# Replacements in a nanobody modelled against an Hpt domain-containing protein

The target is an Hpt domain-containing protein: MISWKRMDELRAELGDDDFEEVVGLFLDEVEGALQRLAATQSASALQEDLHALRGSALNLGMQQLATLCREAETMLERGDPGLPDIAPIAAAFDASRTLLAENRLIATG

The starting nanobody, numbered sequentially along its chain like the target, is: QVQLQESGGGLVQAGGSLRLSCAASGSDLRLYDVGWYRQAPGKQREFVAISLITGSLAAGSVKGRFTISRDNAKNTVYLQMNSLEPEDTAVYYCNVLIDGTSYWGQGTQVTVSA

Predicted starting complex, target first:
Amino acid sequence: MISWKRMDELRAELGDDDFEEVVGLFLDEVEGALQRLAATQSASALQEDLHALRGSALNLGMQQLATLCREAETMLERGDPGLPDIAPIAAAFDASRTLLAENRLIATG
Amino acid sequence: QVQLQESGGGLVQAGGSLRLSCAASGSDLRLYDVGWYRQAPGKQREFVAISLITGSLAAGSVKGRFTISRDNAKNTVYLQMNSLEPEDTAVYYCNVLIDGTSYWGQGTQVTVSA
Repeated sequence: MISWKRMDELRAELGDDDFEEVVGLFLDEVEGALQRLAATQSASALQEDLHALRGSALNLGMQQLATLCREAETMLERGDPGLPDIAPIAAAFDASRTLLAENRLIATG
Repeated sequence: QVQLQESGGGLVQAGGSLRLSCAASGSDLRLYDVGWYRQAPGKQREFVAISLITGSLAAGSVKGRFTISRDNAKNTVYLQMNSLEPEDTAVYYCNVLIDGTSYWGQGTQVTVSA
């Protein structure tokens, strides 16, 4: 679900004073991308939003989320009929955010 | 092949300003998060600022003085540095994480004299 090694690397890179704010900024970017995905019916717009989402997920070590985004991107690249189901992507983000909150890596509310 | 090139460094007196540029080839920076870091002689590399696709943040040590911005048409990210202090003297690097791989520029020297 989450790479705690990546989270440790990120904290070491940013320093304790800035870590929480930068993690919060990445989480805001993921949330924004998820909202756009839910409103989008264009394959090209979905590809851009999935790419952004996967990038932030990788930075945060959200491995399951990043994998789901890659699979959806691959489906669009192949030209498969229909659009990828984003519900599993939203669910993976919610689970990952809950784990971060339970481990006190993000601010409450 | 992704390559990053920093520029805009130089010698400036305390209280002065500089704008650093990070130009990329081989990748479209619009699609990625781009960071600025610095390393003074004998010190570990230190976070300075980061630009996500939709937001940005400067490190607490430079907050209010440094601003990061993008020019997507030029595939370039900027670091505006104001109110420079001698403690800001360092080599400044830009960095991008693409699919788990970090790419770094060669750095640009900033020297702030008292």

Every statement about binding here comes from a prediction, and the structures too are computed rather than measured.

Mutant 1. If the binder is given D33F/I53T, it will likely bind the target no differently. In CDR1, D33 lies against target F26 and hydrogen-bonds to target N59, with its negative charge close to that of target E29. Phenylalanine gives up the bond and the charge, resting instead against target F26, E29, S56 and N59. In CDR2, T53 keeps the backbone hydrogen bond to target E29 but trades isoleucine's packing for further hydrogen bonding. Gains and losses may cancel, and the starting design remains the parent sequence.

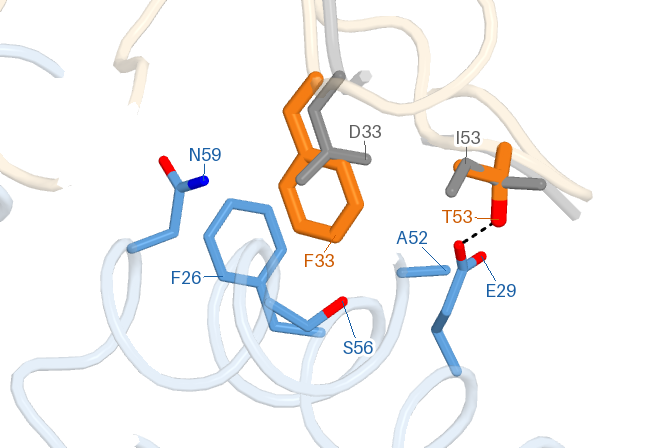
D33F/I53T beside target F26, E29, A52, S56 and N59, with old side chains in gray, new ones in orange and target residues in blue. The close-ups each come from a single predicted structure, whose polar contacts are dashed; the discussion ignores those that don't recur across predictions.

Mutant 2. For Y32H/S56N, the predicted change in binding is essentially none. Histidine at binder position 32 leans on target H51 as tyrosine does, so either ring appears to serve. At binder position 56, in CDR2, asparagine only grazes target L25, just like serine. Neither replacement is kept.

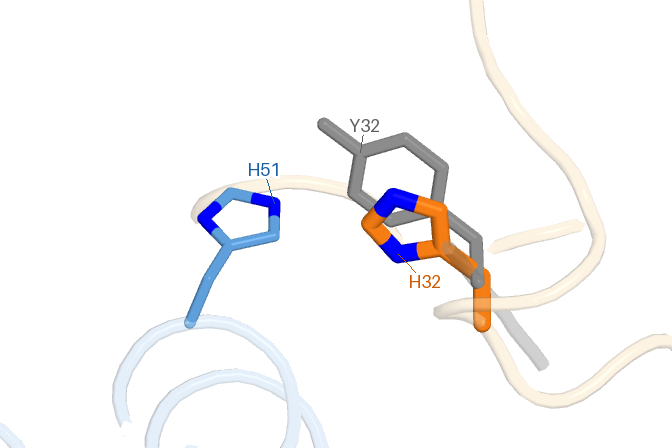
Y32H next to target H51.

Mutant 3. As far as binding the target goes, S56D/L57I is predicted to be detrimental. Binder L57, in CDR2, sits against target E21 and V22, whereas isoleucine, which branches closer to the backbone, meets target L25 instead. D56 loses serine's faint contact with that same L25 and brings a negative charge toward an acidic stretch of the target. Either the altered shape or the charge could be responsible, and the parent sequence stays.

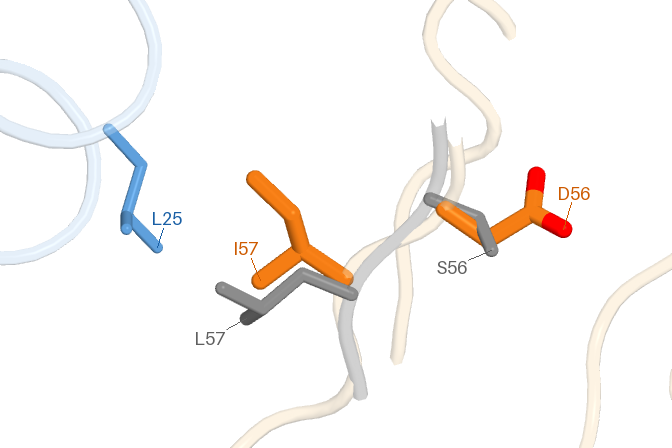
S56D/L57I near target L25, with the old binder laid onto the new pose.

Mutant 4. In the case of L52R/L57F, predicted binding suffers badly. In the parent sequence, L52 of CDR2 nestles against target L25, F26 and E29, while L57 covers target E21 and V22. The mutant cannot be placed reliably on the target, so there are no new contacts to interpret. A long, charged arginine may be a poor match for the largely hydrophobic site that leucine fills, but its effect cannot be separated from that of F57. Both are dropped.

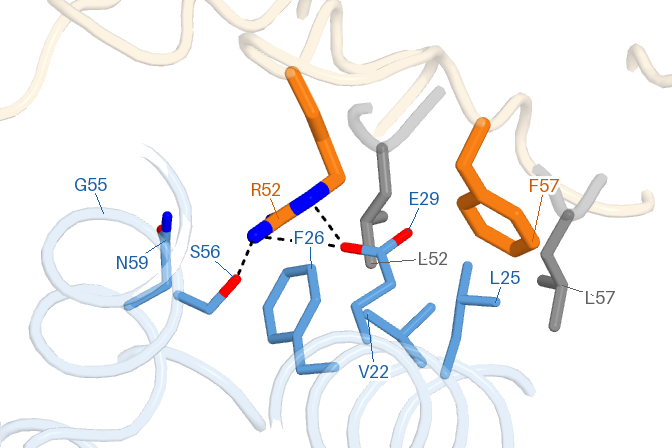
L52R/L57F with target V22, L25, F26, E29, G55, S56 and N59.

Mutant 5. With L31V/D33E, the binder likely ranks alongside the parent sequence. In CDR1, L31 rests on target H51, and the shorter valine only skims target H51 and A52. E33 preserves the contact with target F26 and the hydrogen bond to target N59, and its extra reach adds bonding to target S56. A looser fit at one position may offset a closer fit at the other, and neither replacement goes forward.

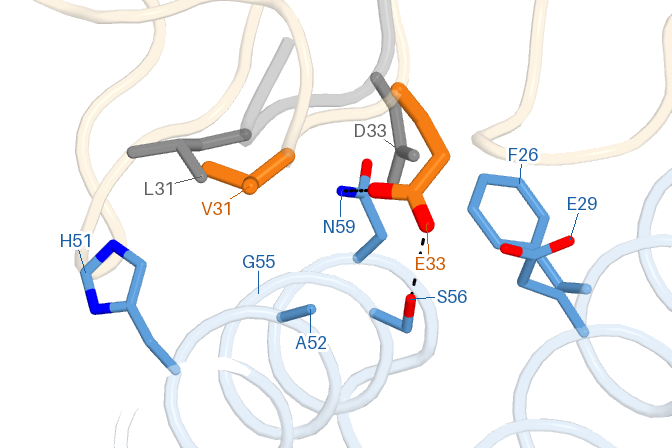
L31V/D33E among target F26, E29, H51, A52, G55, S56 and N59.

Mutant 6. Given G55S/L57Y, the nanobody is expected to bind the target better. Tyrosine retains leucine's contacts with target E21 and V22, extends over target D18 and L25, and hydrogen-bonds to D18. That chemistry suits a patch where hydrophobic and acidic residues mix: the ring offers a broad nonpolar face, and the hydroxyl can donate to a carboxylate. Binder S55 brushes target L25 and E29, where glycine has no lasting contact. The contacts point toward tyrosine, although the replacements are not tested apart. Both enter the parent sequence.

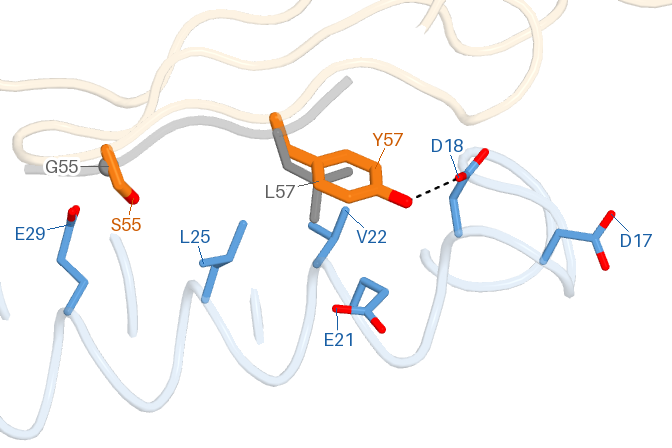
G55S/L57Y with target D17, D18, E21, V22, L25 and E29.

Mutant 7. For L31Y/L52W, the computed change in binding is a decrease. Both larger side chains touch more of the target: Y31 spreads from H51 to E48 and A52, and W52 adds V22 to leucine's L25, F26 and E29. Their neighbours adjust, however. Binder R30 loses its salt bridge to target E48, and binder I53 stops resting on target E29, while binder T54 and S55 gain contacts there. Perhaps the added bulk displaces the loops, so that touching more residues does not mean fitting better. The parent sequence is unchanged.

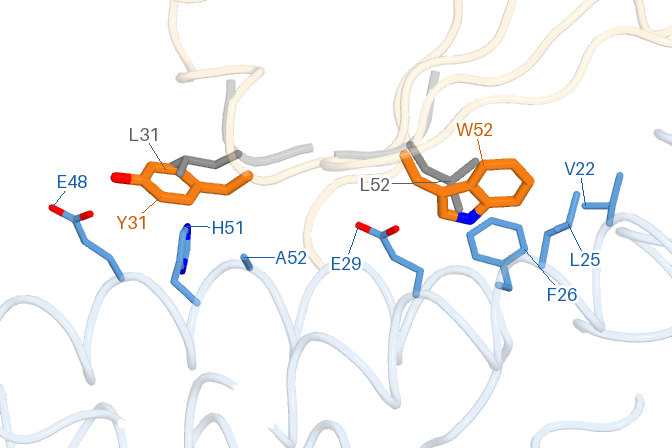
L31Y/L52W with target V22, L25, F26, E29, E48, H51 and A52.

Mutant 8. As far as modelled binding goes, R30Y/I53Y is neutral. Y30 reduces the salt bridge with target E48 to a glancing contact. Y53 stays against target A52 but loses both the packing and the backbone hydrogen bond at target E29. Meanwhile binder T54 settles against E29, binder S55 hydrogen-bonds to it, and the charge of binder D33 is no longer close by. CDR2 seems able to hold this glutamate in more than one way. Neither tyrosine is kept.

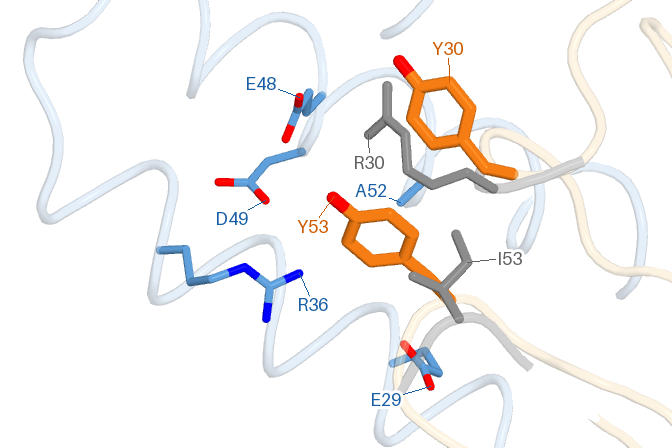
R30Y/I53Y with target E29, R36, E48, D49 and A52.

Mutant 9. When it comes to L52H/D99W, predicted binding suffers. H52 keeps contact with target F26 and E29 and forms hydrogen bonds to target E29 and S56, but it leaves target L25, and neighbouring binder I53 loses its hold on E29. In CDR3, tryptophan exchanges the salt bridge between D99 and target R54 for packing against target R54 and L58. A less hydrophobic residue at 52 and a missing charge pair at 99 are both plausible costs. The mutant is set aside.

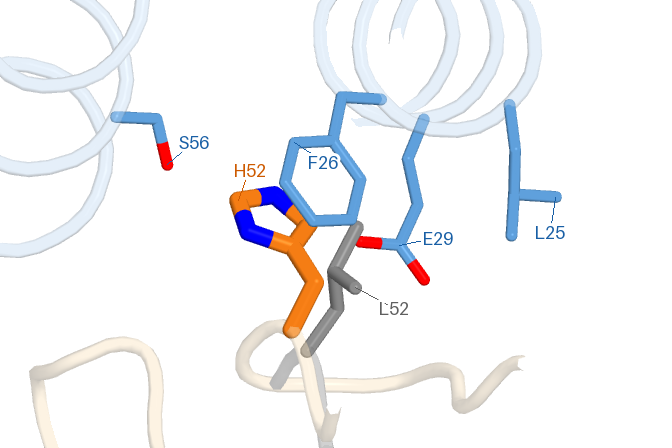
L52H with target L25, F26, E29 and S56.

Mutant 10. With Y57H/D99K, the binder is predicted to rank below the parent sequence. H57 still hydrogen-bonds to target D18 and lies against E21, V22 and L25, but the smaller ring no longer covers D18. K99 reverses the charge facing target R54, so the salt bridge gives way to marginal contact with target R54 and L58. The charge reversal is the more drastic chemical change, though either replacement could contribute. Y57 and D99 remain.

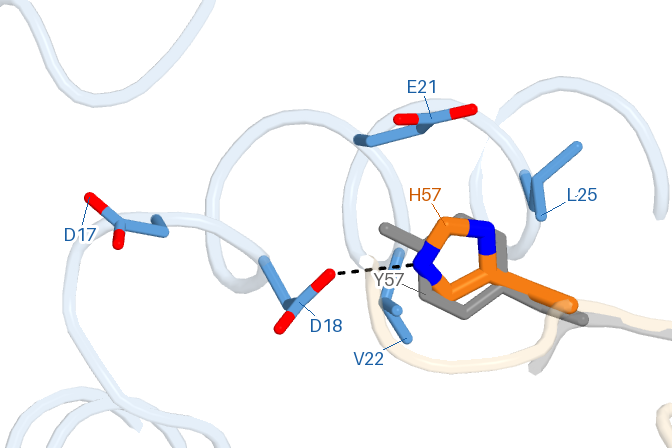
Y57H with target D17, D18, E21, V22 and L25.

Mutant 11. If the binder receives L31G/Y57D, it is expected to bind the target worse. Without a side chain, G31 hardly reaches target H51 and A52, and the neighbouring salt bridge from binder R30 to target E48 disappears. D57 still meets target E21 and L25, but it loses target D18 and V22 and puts a negative charge beside E21. Lost surface and charge repulsion together offer a reasonable explanation, and the parent sequence stands.

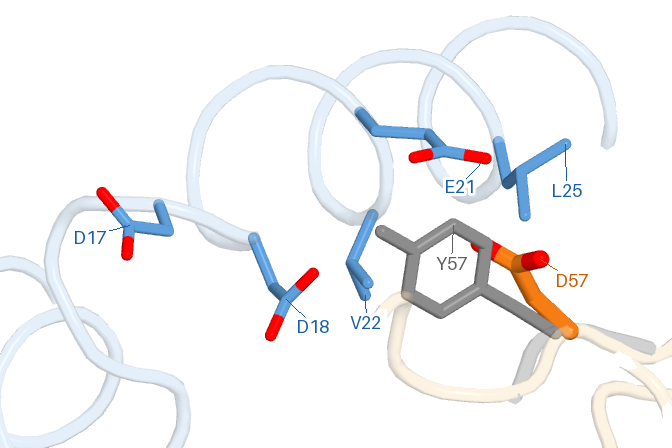
Y57D with target D17, D18, E21, V22 and L25.

Mutant 12. For L31F/I53L, the predicted change in binding is an increase. F31 spans target E48, H51 and A52, where leucine meets only H51. L53 gives up target A52 but keeps its packing and backbone hydrogen bond at target E29, while binder T54 loses some hydrogen bonding there. The ring may take over the surface that isoleucine vacates. Tyrosine at 31 reaches the same residues in mutant 7, which fares worse with L52W alongside, so these contacts alone guarantee nothing. Both replacements join the parent sequence.

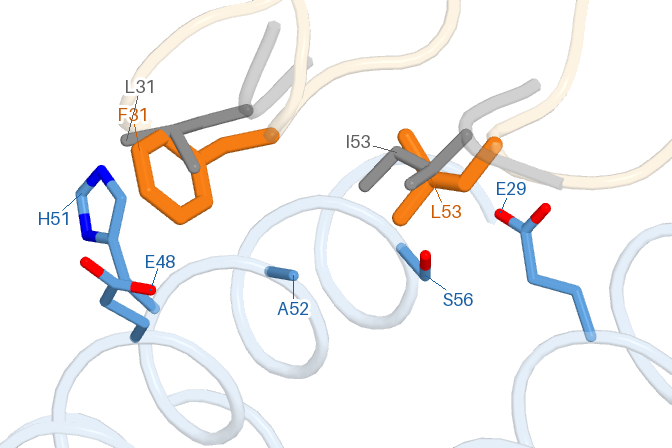
L31F/I53L with target E29, E48, H51, A52 and S56.

Mutant 13. As far as predicted binding goes, F31V/I50T is severely detrimental. V31 keeps target H51 and A52 but no longer reaches E48. In CDR2, I50 sits against target V22 and F26, whereas the smaller, polar threonine scarcely meets V22 and leaves F26 altogether. The backbone hydrogen bond from binder T54 to target E29 also goes. Since valine at 31 is tolerated in mutant 5, suspicion falls on the lost hydrophobic contact at 50, although that earlier valine replaces leucine in a different background. Neither replacement is retained.

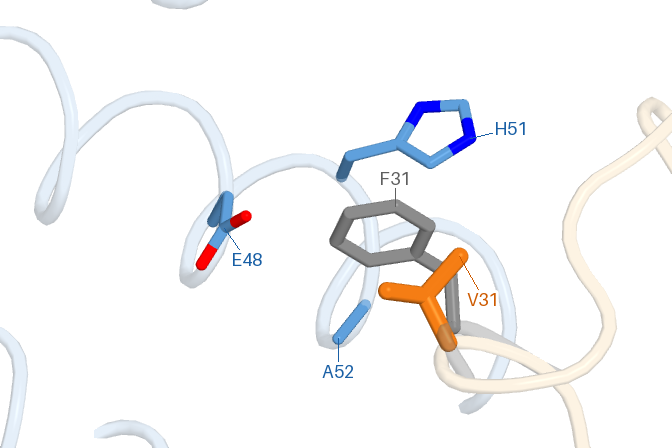
F31V with target E48, H51 and A52.

Mutant 14. In the case of T54H/S56G, computed binding is about unaffected. H54 preserves the backbone hydrogen bond to target E29 and also bonds to it through the side chain. G56 gives up a faint contact with target L25, and binder L97 comes away from target L58. The added hydrogen bonding brings no evident net benefit, so the parent sequence carries on.

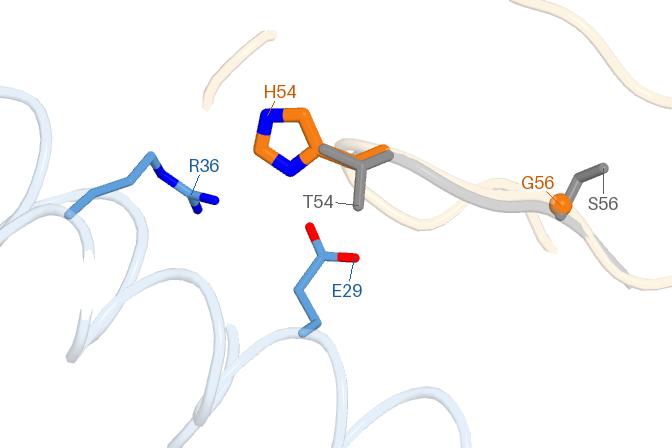
T54H/S56G with target E29 and R36.

Mutant 15. With I50W/S56M, the binder likely ranks below the parent sequence. W50 contacts target V22 and F26 just as isoleucine does, and M56 has as little to do with target L25 as serine has. The losses appear elsewhere, in the backbone hydrogen bonds from binder T54 to target E29 and from binder G60 to target D18. One reading is that tryptophan is too bulky for this site and props the surfaces apart. Both replacements are discarded.

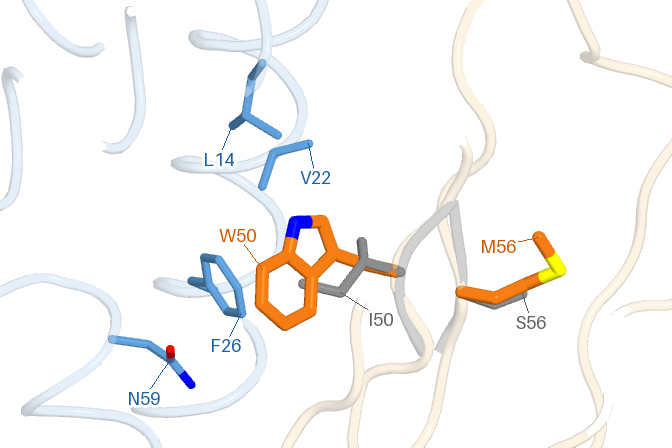
I50W/S56M with target L14, V22, F26 and N59.

Mutant 16. If the binder is given D33P/A58Y, it is predicted to bind the target better. Proline keeps the contact with target F26 and removes the negative charge near target E29, at the price of the hydrogen bond to target N59. Binder L97 now bonds to N59 through the backbone, binder D99 meets target L58, and binder T54 regains hydrogen bonding to E29. CDR1 loosens, with F31 leaving target H51 and A52, and Y32 losing its hydrogen bond to H51. Neither alanine nor tyrosine at binder position 58 stays in touch with the target, so the contacts do not explain any part it plays. The gain may reflect a resettling of the loops, and both replacements pass into the parent sequence.

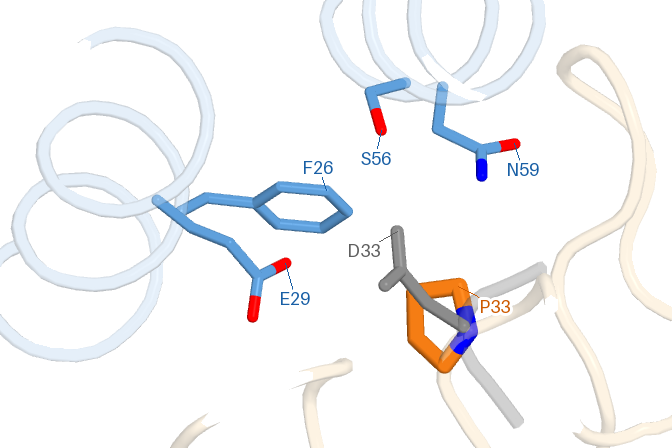
D33P with target F26, E29, S56 and N59.

Mutant 17. For S56T/T101E, the expected change in binding is negligible. Binder position 56 grazes target L25 before and after, and position 101, in CDR3, does the same with target N59. Binder F31 recovers its contact with target H51, to no clear effect. Both replaced positions seem peripheral, and the parent sequence is kept.

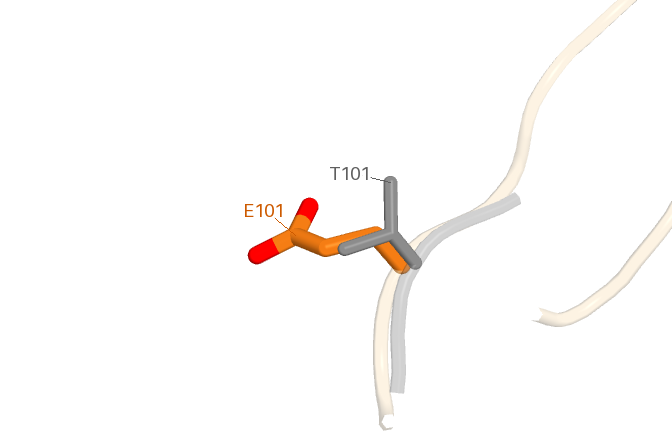
T101E, with no target residue close enough to be drawn.

Mutant 18. As far as binding the target goes, P33Q/T54H is predicted to be neutral. Q33 stays against target F26 and adds hydrogen bonds to target E29, S56 and N59. H54 keeps the backbone bond to E29 but loses threonine's side-chain bond, and binder F31 again meets target H51. Glutamine and proline both lack aspartate's charge, which might explain their similar showing, yet uncharged phenylalanine brings no gain in mutant 1, so charge is unlikely to be the whole story. The parent sequence stays as it is.

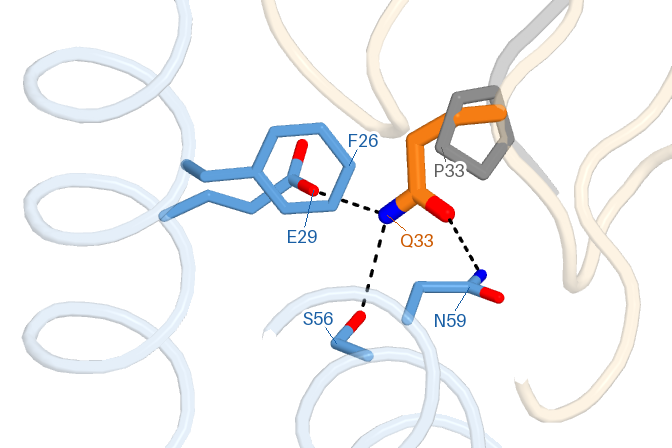
P33Q with target F26, E29, S56 and N59.

The best design overall is mutant 16, which carries L31F/D33P/I53L/G55S/L57Y/A58Y. It is predicted to bind far better than the starting nanobody, and its interface is modelled with confidence.

Its sequence is: QVQLQESGGGLVQAGGSLRLSCAASGSDLRFYPVGWYRQAPGKQREFVAISLLTSSYYAGSVKGRFTISRDNAKNTVYLQMNSLEPEDTAVYYCNVLIDGTSYWGQGTQVTVSA

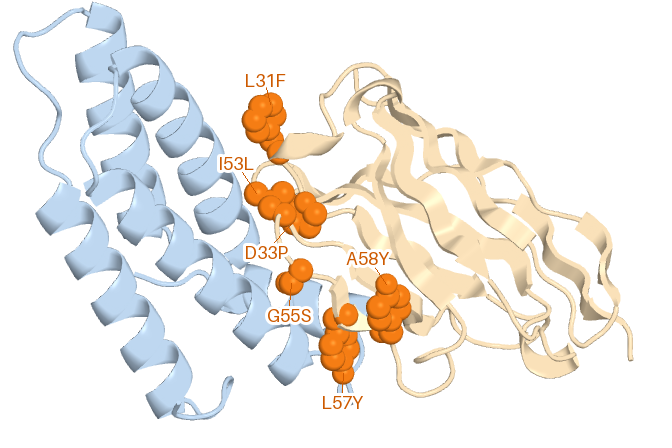
The whole final complex, with the target in pale blue, the binder in pale orange and the side chains that differ from the start as orange spheres.

What, then, does this target want from a binder? Because the replacements come in pairs, preferences at single positions are inferences. The predictions favor medium-sized aliphatic side chains, binder I50 and L52, over the hydrophobic patch of target V22, L25 and F26, with binder P33 and L97 also meeting F26. They favor tyrosine at binder position 57, covering target E21, V22 and L25 while hydrogen-bonding to D18. Target E29 is held by backbone hydrogen bonds from binder positions 53 and 54, where several side chains are tolerated. Phenylalanine at 31 is favored together with leucine at 53, although its own contacts come and go.

Residues inherited from the start complete the modelled interface. Binder F47 lies against target L14 and D18, binder Y37, N95, S102 and W104 surround target E13, and the CDR3 backbone hydrogen-bonds to target R6 and N59. Of these named binder side chains none is varied, so their alternatives remain unknown. Binder D99 appears worth keeping near target R54 and L58, since both mutants that replace it fare worse.

The predictions disfavor designs with a small polar or very bulky residue at binder position 50, a charged, polar or bulky one at 52, histidine or aspartate in place of Y57, or a positive charge at 99. They show little to gain at peripheral positions 56 and 101, and they do not reliably reward extra hydrogen bonds. What they favor is a close hydrophobic fit at the centre, with hydrogen-bond donors facing the target's acidic residues around it.